# Fitting a minibinder to a TlpA family disulfide reductase

A loop tryptophan, just ahead of a cysteine-valine-proline-cysteine motif, was the landmark of this site on the target, a TlpA family protein disulfide reductase from Phocaeicola. The binder was a 70-residue helical miniprotein. All structures and binding effects here were computed, not measured at the bench.

Target sequence: MYTIDRAPFPDITFYDSEGKGHTFEEFKGYYVYIDIWASWCVPCCKEIPHLQKLEKELRNPAVKFLSISIDRNEKSWKKKIAEMDLQGNQWLNKNNEISSRLNITAIPRFLLYDKDGQLINIDAFRPSNPQTKEMLEKLK

Starting binder: ENENENDEDIDPAALKKYKKLVRKEAKKYGIKVSKKTVRRMARHLANDPQAFKYYTPSSMKESVAVLEAQ

Backbone model:
């Protein structure tokens, strides 16, 4: 049993809206700001415009963005993607293994991982918090 | 948002149970909810029961406020 602090991202396969499988290895070499959300989570959805603005305005190429949905209903997830015109890395974890592995008991939840896939912050500031952009811009 | 909601895909007993649960939690937190909002939240729970464990007082208040405005 390893300690939670600086733990690697769990070995989970996620699926995008086209059914393609993905793992966190795809982000090796980048800091990753992760949004854990669900289509039924109204506060999560309220953050989405702020996340879209943050991703558009951030001027740090070392940072990548990832949204992981815990929706059990794939149709609800895809409908929300279409309704809000969600772009970028949109991954689904239907069995919600991610929450179990990271002991996430509340969403919205934002995570930060380093270039080696190690956890920096399990409860990062939300996109709507102005400190989020400041923090992400400083990452080298 | 004008979704065509079809109750035929949801067990009527489950929907009734979740409506009662939504009303109970709203009352517990002092949140006024319309019949329409109760139904919408109950359908979310029927569709994905794990949603209930994520209802904190603040998240439920925010969810209700948005749904009531629709």
């Amino acid at each position: 049993m390893y300690t939670i602090d600086r733990a690697p991202f769990p070995d989970i396969t996620f699926y995008d809206s086209e059914g393609k499988g993905h793992t966190f290895e795809e982000f090796k070499g980048y800091y990753v700001y992760i949004d854990i959300w669900a289509s039924w989570c109204v506060p999560c959805c309220k953050e989405i415009p702020h996340l879209q603005k943050l991703e558009k305005e951030l001027r740090n190429p070392a940072v990548k963005f990832l949204s992981i949905s815990i929706d059990r209903n794939e149709k609800s997830w895809k409908k929300k993607i279409a309704e809000m015109d969600l772009q970028g890395n949109q991954w689904l974890n239907k069995n919600n293994e991610i929450s179990s592995r990271l002991n996430i008991t509340a969403i919205p939840r934002f995570l930060l991982y380093d270039k080696d896939g190690q956890l920096i912050n399990i409860d990062a500031f939300r996109p709507s918090n102005p400190q989020t952009k400041e923090m992400l811009e400083k990452l080298k | 948002e004008n979704e065509n909601e079809n109750d035929e895909d949801i067990d009527p007993a489950a929907l009734k149970k979740y409506k009662k649960l939504v009303r109970k939690e709203a009352k517990k937190y002092g949140i006024k909810v319309s019949k329409k909002t109760v139904r919408r939240m109950a359908r979310h729970l029927a569709n994905d029961p794990q949603a209930f464990k994520y209802y904190t007082p603040s998240s439920m208040k925010e969810s209700v406020a948005v749904l009531e405005a629709q």

The starting design, which served as the first running best, faced the target's Trp40 with helices 2 and 3 and their connecting loop. Helix 4 lay against the target's Val42, Pro43 and Lys46.

## Trial 1

With glutamine in place of the binder's Asn47 and alanine in place of Gln50, predicted binding was much weaker. Asn47 in helix 2 had hydrogen-bonded to the target's Asn73 and Ser76. Gln50 in helix 3 had rested against Trp40 and Arg72 while bonding to Asn96 and the Ile70 backbone. The variant could not be placed reliably, and neither mutation could be blamed alone.

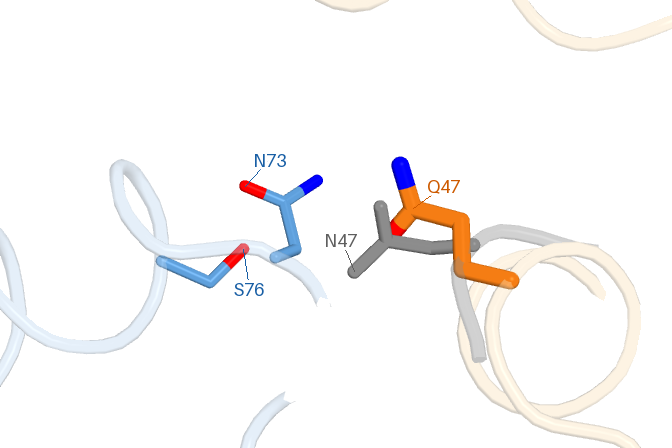
Glutamine (orange) in place of binder Asn47 (gray), with target Asn73 and Ser76 in blue. These views use one predicted model apiece and draw its polar contacts as dashes; the text counts only contacts that most of the models share.

## Trial 2

Isoleucine in place of Asn47 left predicted binding essentially unchanged. It still touched the target's Asn73 but gave up the hydrogen bonds to Asn73 and Ser76, which suggested that they contributed little. Asparagine stayed.

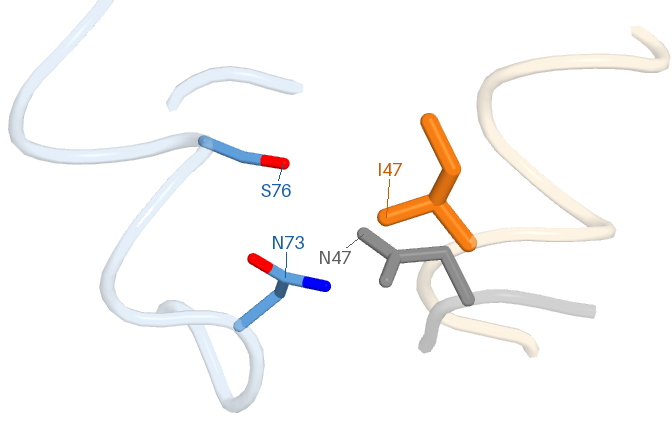
Isoleucine in place of Asn47, beside target Asn73 and Ser76.

## Trial 3

Serine in place of Tyr54 made predicted affinity fall sharply. This helix 3 tyrosine had nestled among the target's Trp40, Ile70, Thr105, Ala106 and Ile107 and hydrogen-bonded to Asn96. Serine kept a hydroxyl but probably lacked the reach to cover that largely nonpolar patch, and no convincing complex emerged.

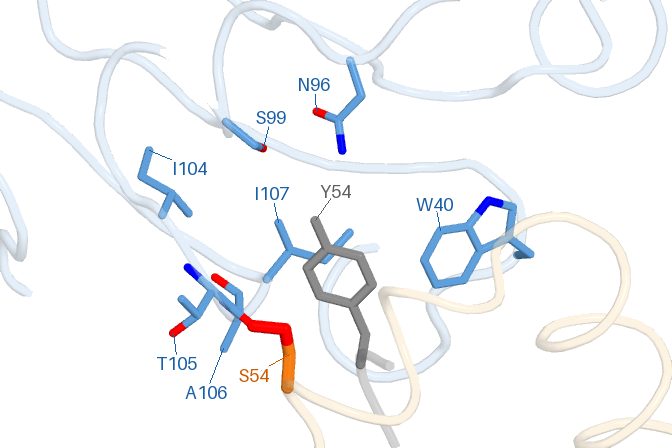
Serine in place of Tyr54, with target residues including Trp40, Asn96 and Ile107.

## Trial 4

Valine in place of Ala51 was expected to hurt binding. Both side chains met the target's Trp40 from helix 3, but with valine, binder Asn47 left target Asn73 and binder Ser63 left target Val42. The branched side chain may have nudged the partners apart.

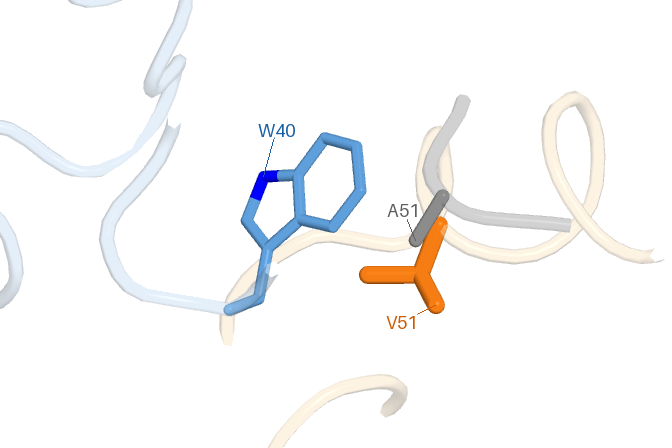
Valine in place of Ala51, next to target Trp40.

## Trial 5

With tyrosine in place of Ala51, predicted affinity was far lower. The binder had no well-defined position, presumably because an aromatic ring could not fit where a methyl group had met the target's Trp40.

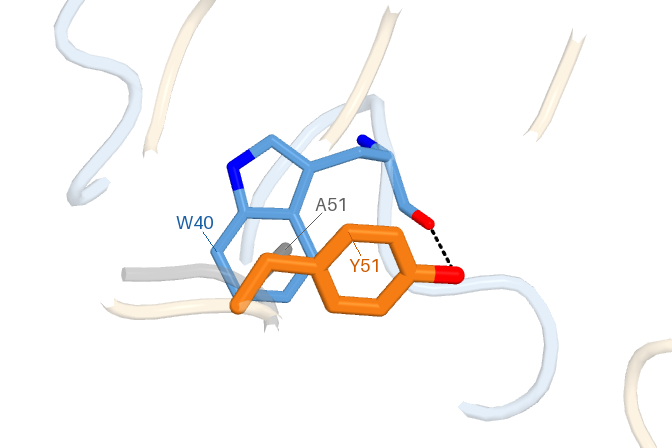
Tyrosine in place of Ala51, shown with target Trp40.

## Trial 6

Leucine in place of Ala51 greatly reduced predicted binding. Again the docking was uncertain. Leucine often pairs well with tryptophan, so the likely problem beside the target's Trp40 was lack of room.

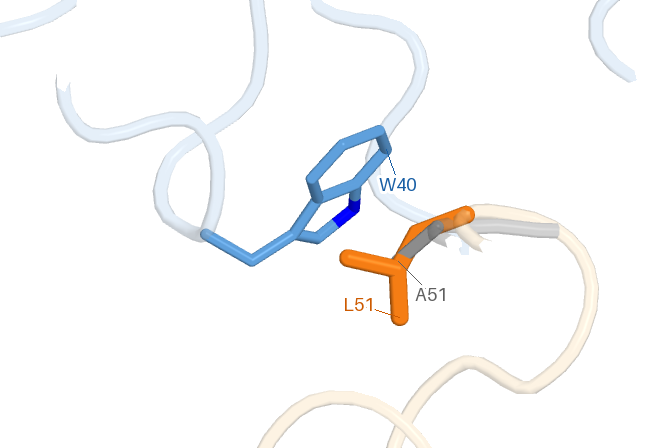
Leucine in place of Ala51, alongside target Trp40.

## Trial 7

Glutamate in place of Tyr54 gave much weaker predicted binding. No dependable bound arrangement was found. Trading the ring for a carboxylate probably sacrificed packing and brought an unwelcome charge toward the target's Trp40, Ile70 and Ile107. The starting design remained the running best.

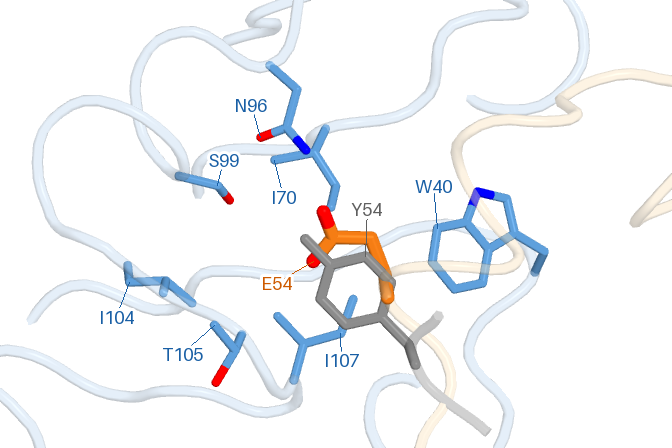
Glutamate in place of Tyr54, overlaid on the earlier design's pose, with target residues including Trp40, Ile70 and Ile107.

## Trial 8

With isoleucine in place of Val66, predicted affinity rose sharply, and this became the running best. From helix 4, valine had reached only the target's Val42, whereas isoleucine also reached Pro43 and Lys46. Its extra carbon plausibly filled out the nonpolar contact. Elsewhere, binder His44 gained a hydrogen bond to the Trp40 backbone, although Asn47 lost hold of target Asn73 and Lys53 approached the similarly charged target Arg72.

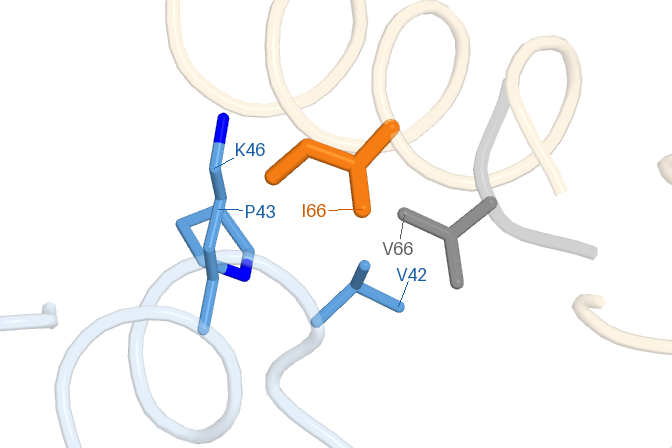
Isoleucine in place of Val66, with target Val42, Pro43 and Lys46.

## Trial 9

Tryptophan in place of Gln50, together with phenylalanine in place of Ser63, reduced predicted binding. Trp50 lay against the target's Ile70, Arg72 and Asn96 but lacked glutamine's hydrogen bonds and Trp40 contact. In helix 4, Phe63 spread from Trp40 through Pro43, where serine had touched only Val42. Broader contact was evidently not enough, though the two effects could not be separated.

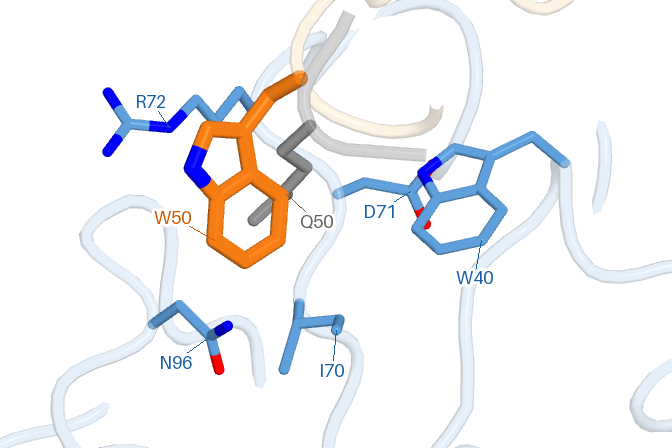
Tryptophan in place of Gln50, with target Trp40, Ile70, Asp71, Arg72 and Asn96.

## Trial 10

Glycine in place of Ala51 lowered predicted affinity. It only grazed the target's Trp40, and renewed hydrogen bonds from binder Asn47 to Asn73 and Ser76 did not compensate. Since larger residues had also fared worse, alanine seemed to match the gap; glycine may also have loosened the helix.

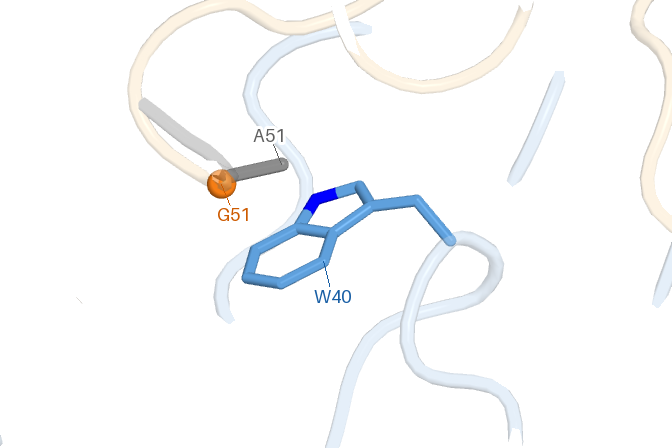
Glycine in place of Ala51, viewed with target Trp40.

## Trial 11

Aspartate in place of Ile66 was expected to hurt binding badly. It formed a salt bridge with the target's Lys46 and still touched Val42, but lost Pro43, while binder Ser63 slipped off Val42. The ion pair apparently could not repay the loss of nonpolar packing.

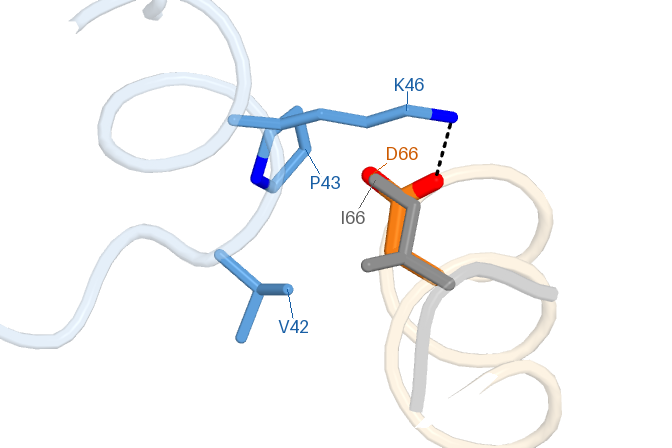
Aspartate in place of Ile66, with target Val42, Pro43 and Lys46.

## Trial 12

With glutamate in place of Asp48 and valine in place of Ala51, predicted affinity fell steeply. Asp48, in the loop after helix 2, had touched the target's Trp40 and Arg72 and hydrogen-bonded to Trp40 and the Arg72 backbone, despite the nearby negative Asp71. The variant had no trustworthy placement. Valine alone had cost less in an earlier background, so glutamate's extra length may have added to the damage.

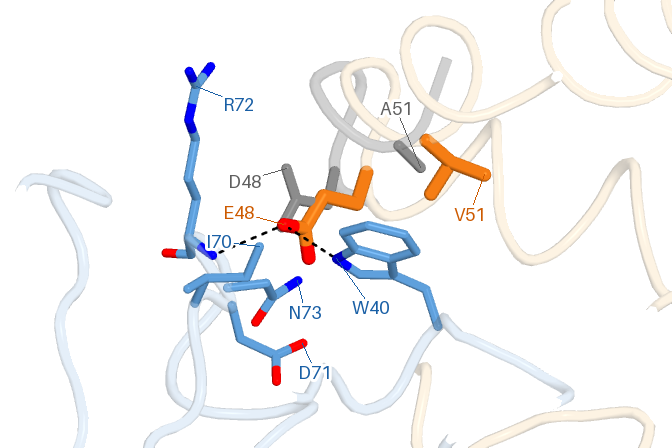
Glutamate in place of Asp48 and valine in place of Ala51, with target Trp40 and Ile70 through Asn73.

## Trial 13

Threonine in place of Tyr54 made predicted binding far weaker. As with serine and glutamate, the complex was left unresolved, reinforcing the inference that the patch around the target's Trp40 and Ile107 needed a large ring.

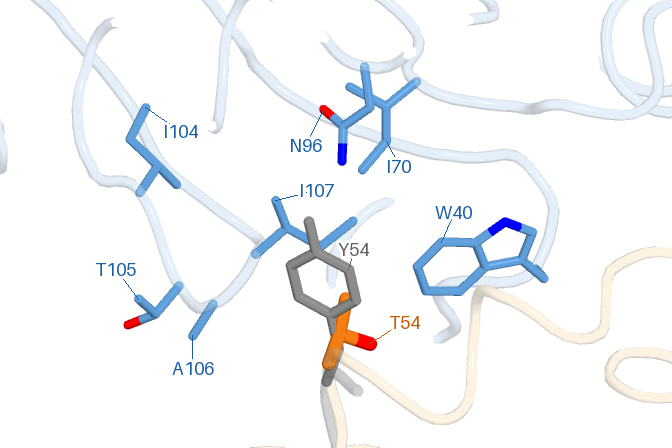
Threonine in place of Tyr54, with target residues including Trp40, Ile70, Asn96 and Ile107.

## Trial 14

Histidine in place of Leu67 brought much lower predicted affinity. Both residues touched the target's Val42 from helix 4. Binder Ser63 shifted from Val42 to Pro43, and Asn47 regained target Asn73 and Ser76. These contacts did not explain so large a drop, though a polar ring may suit Val42 poorly.

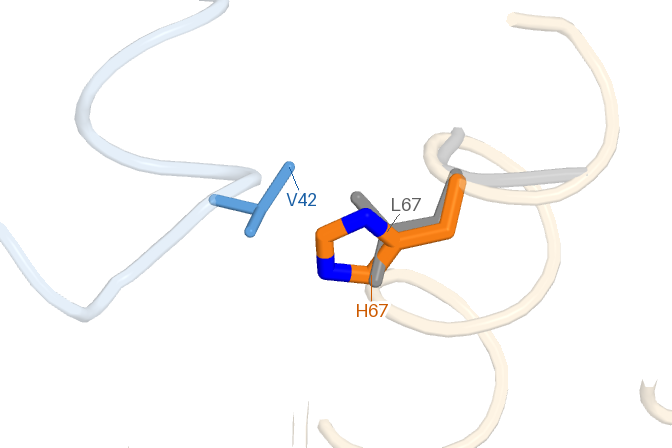
Histidine in place of Leu67, beside target Val42.

## Trial 15

Serine in place of Thr37 and tyrosine in place of Ser59 improved predicted binding, and both joined the running best. Position 37 in helix 2 made no lasting target contact either way. In helix 4, Ser59 had only brushed the target's Pro43, whereas tyrosine lay against Trp40, Cys41 and Pro43 and hydrogen-bonded to the backbone of Trp40 and Val42. Meanwhile, binder Gln50 lost its hydrogen bonds and its Trp40 contact. The new contacts offered a possible explanation, but neither mutation was tested alone.

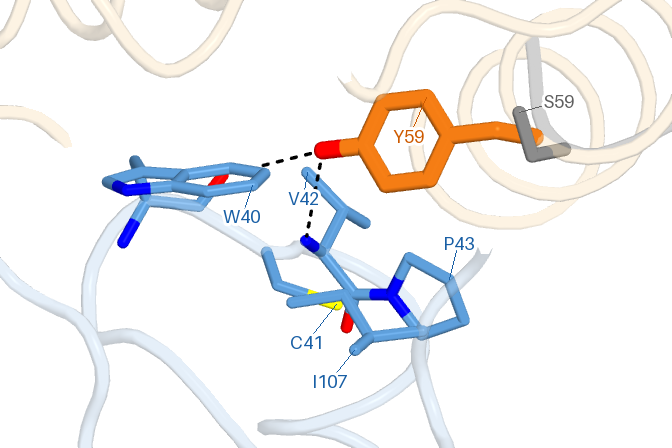
Tyrosine in place of Ser59, with target Trp40, Cys41, Val42, Pro43 and Ile107.

## Trial 16

Alanine in place of Thr56 and proline in place of Glu62 severely reduced predicted binding. Loop residue Thr56 had made no consistent target contact. Glu62 had leaned on the target's Pro43 and, in the running best, formed a salt bridge with Arg126. No credible complex remained. Proline removed that charge and may have distorted helix 4, but its share of the loss was unknown.

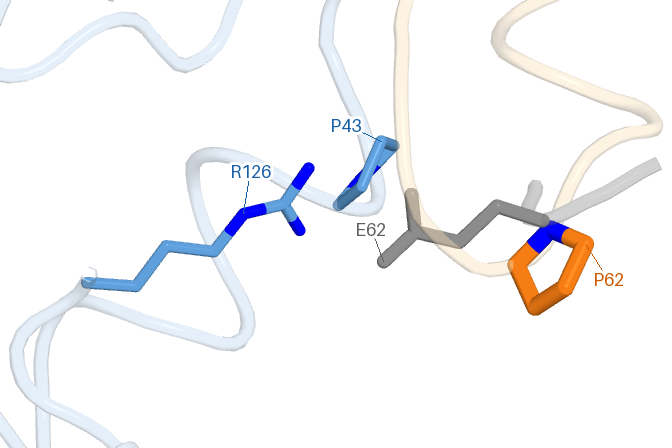
Proline in place of Glu62, with target Pro43 and Arg126.

## What the predictions favored

The overall best came from trial 15, with serine in place of Thr37, tyrosine in place of Ser59 and isoleucine in place of Val66. Its predicted binding was much stronger than the starting design's, and its interface was modelled with confidence.

Final binder: ENENENDEDIDPAALKKYKKLVRKEAKKYGIKVSKKSVRRMARHLANDPQAFKYYTPSYMKESVAILEAQ

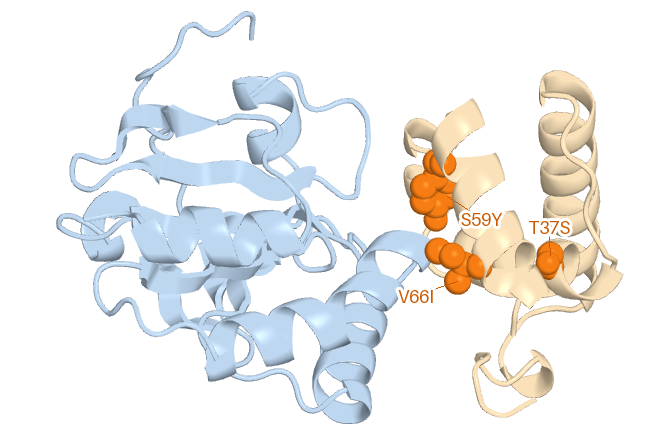
The final complex, with the target pale blue, the binder pale orange and side chains that differ from the start as orange spheres.

The predictions favored a binder fitted closely around the target's Trp40. That meant tyrosine at position 54 to span the neighboring nonpolar patch and alanine at 51 to fill a narrow gap. Hydrogen-bonding Asp48 and Tyr59 completed the surround, although each was varied only in a pair. Along the target's Val42 and Pro43, the preference was for aliphatic bulk, with isoleucine at 66 and leucine at 67, while Glu62 supplied a salt bridge. The side-chain hydrogen bonds of Asn47 appeared dispensable.

The predictions argued against small or acidic residues at 54, anything larger or smaller than alanine at 51, aspartate at 66 and histidine at 67. More tentatively, they disfavored proline in helix 4 and large aromatics at 50 and 63 together.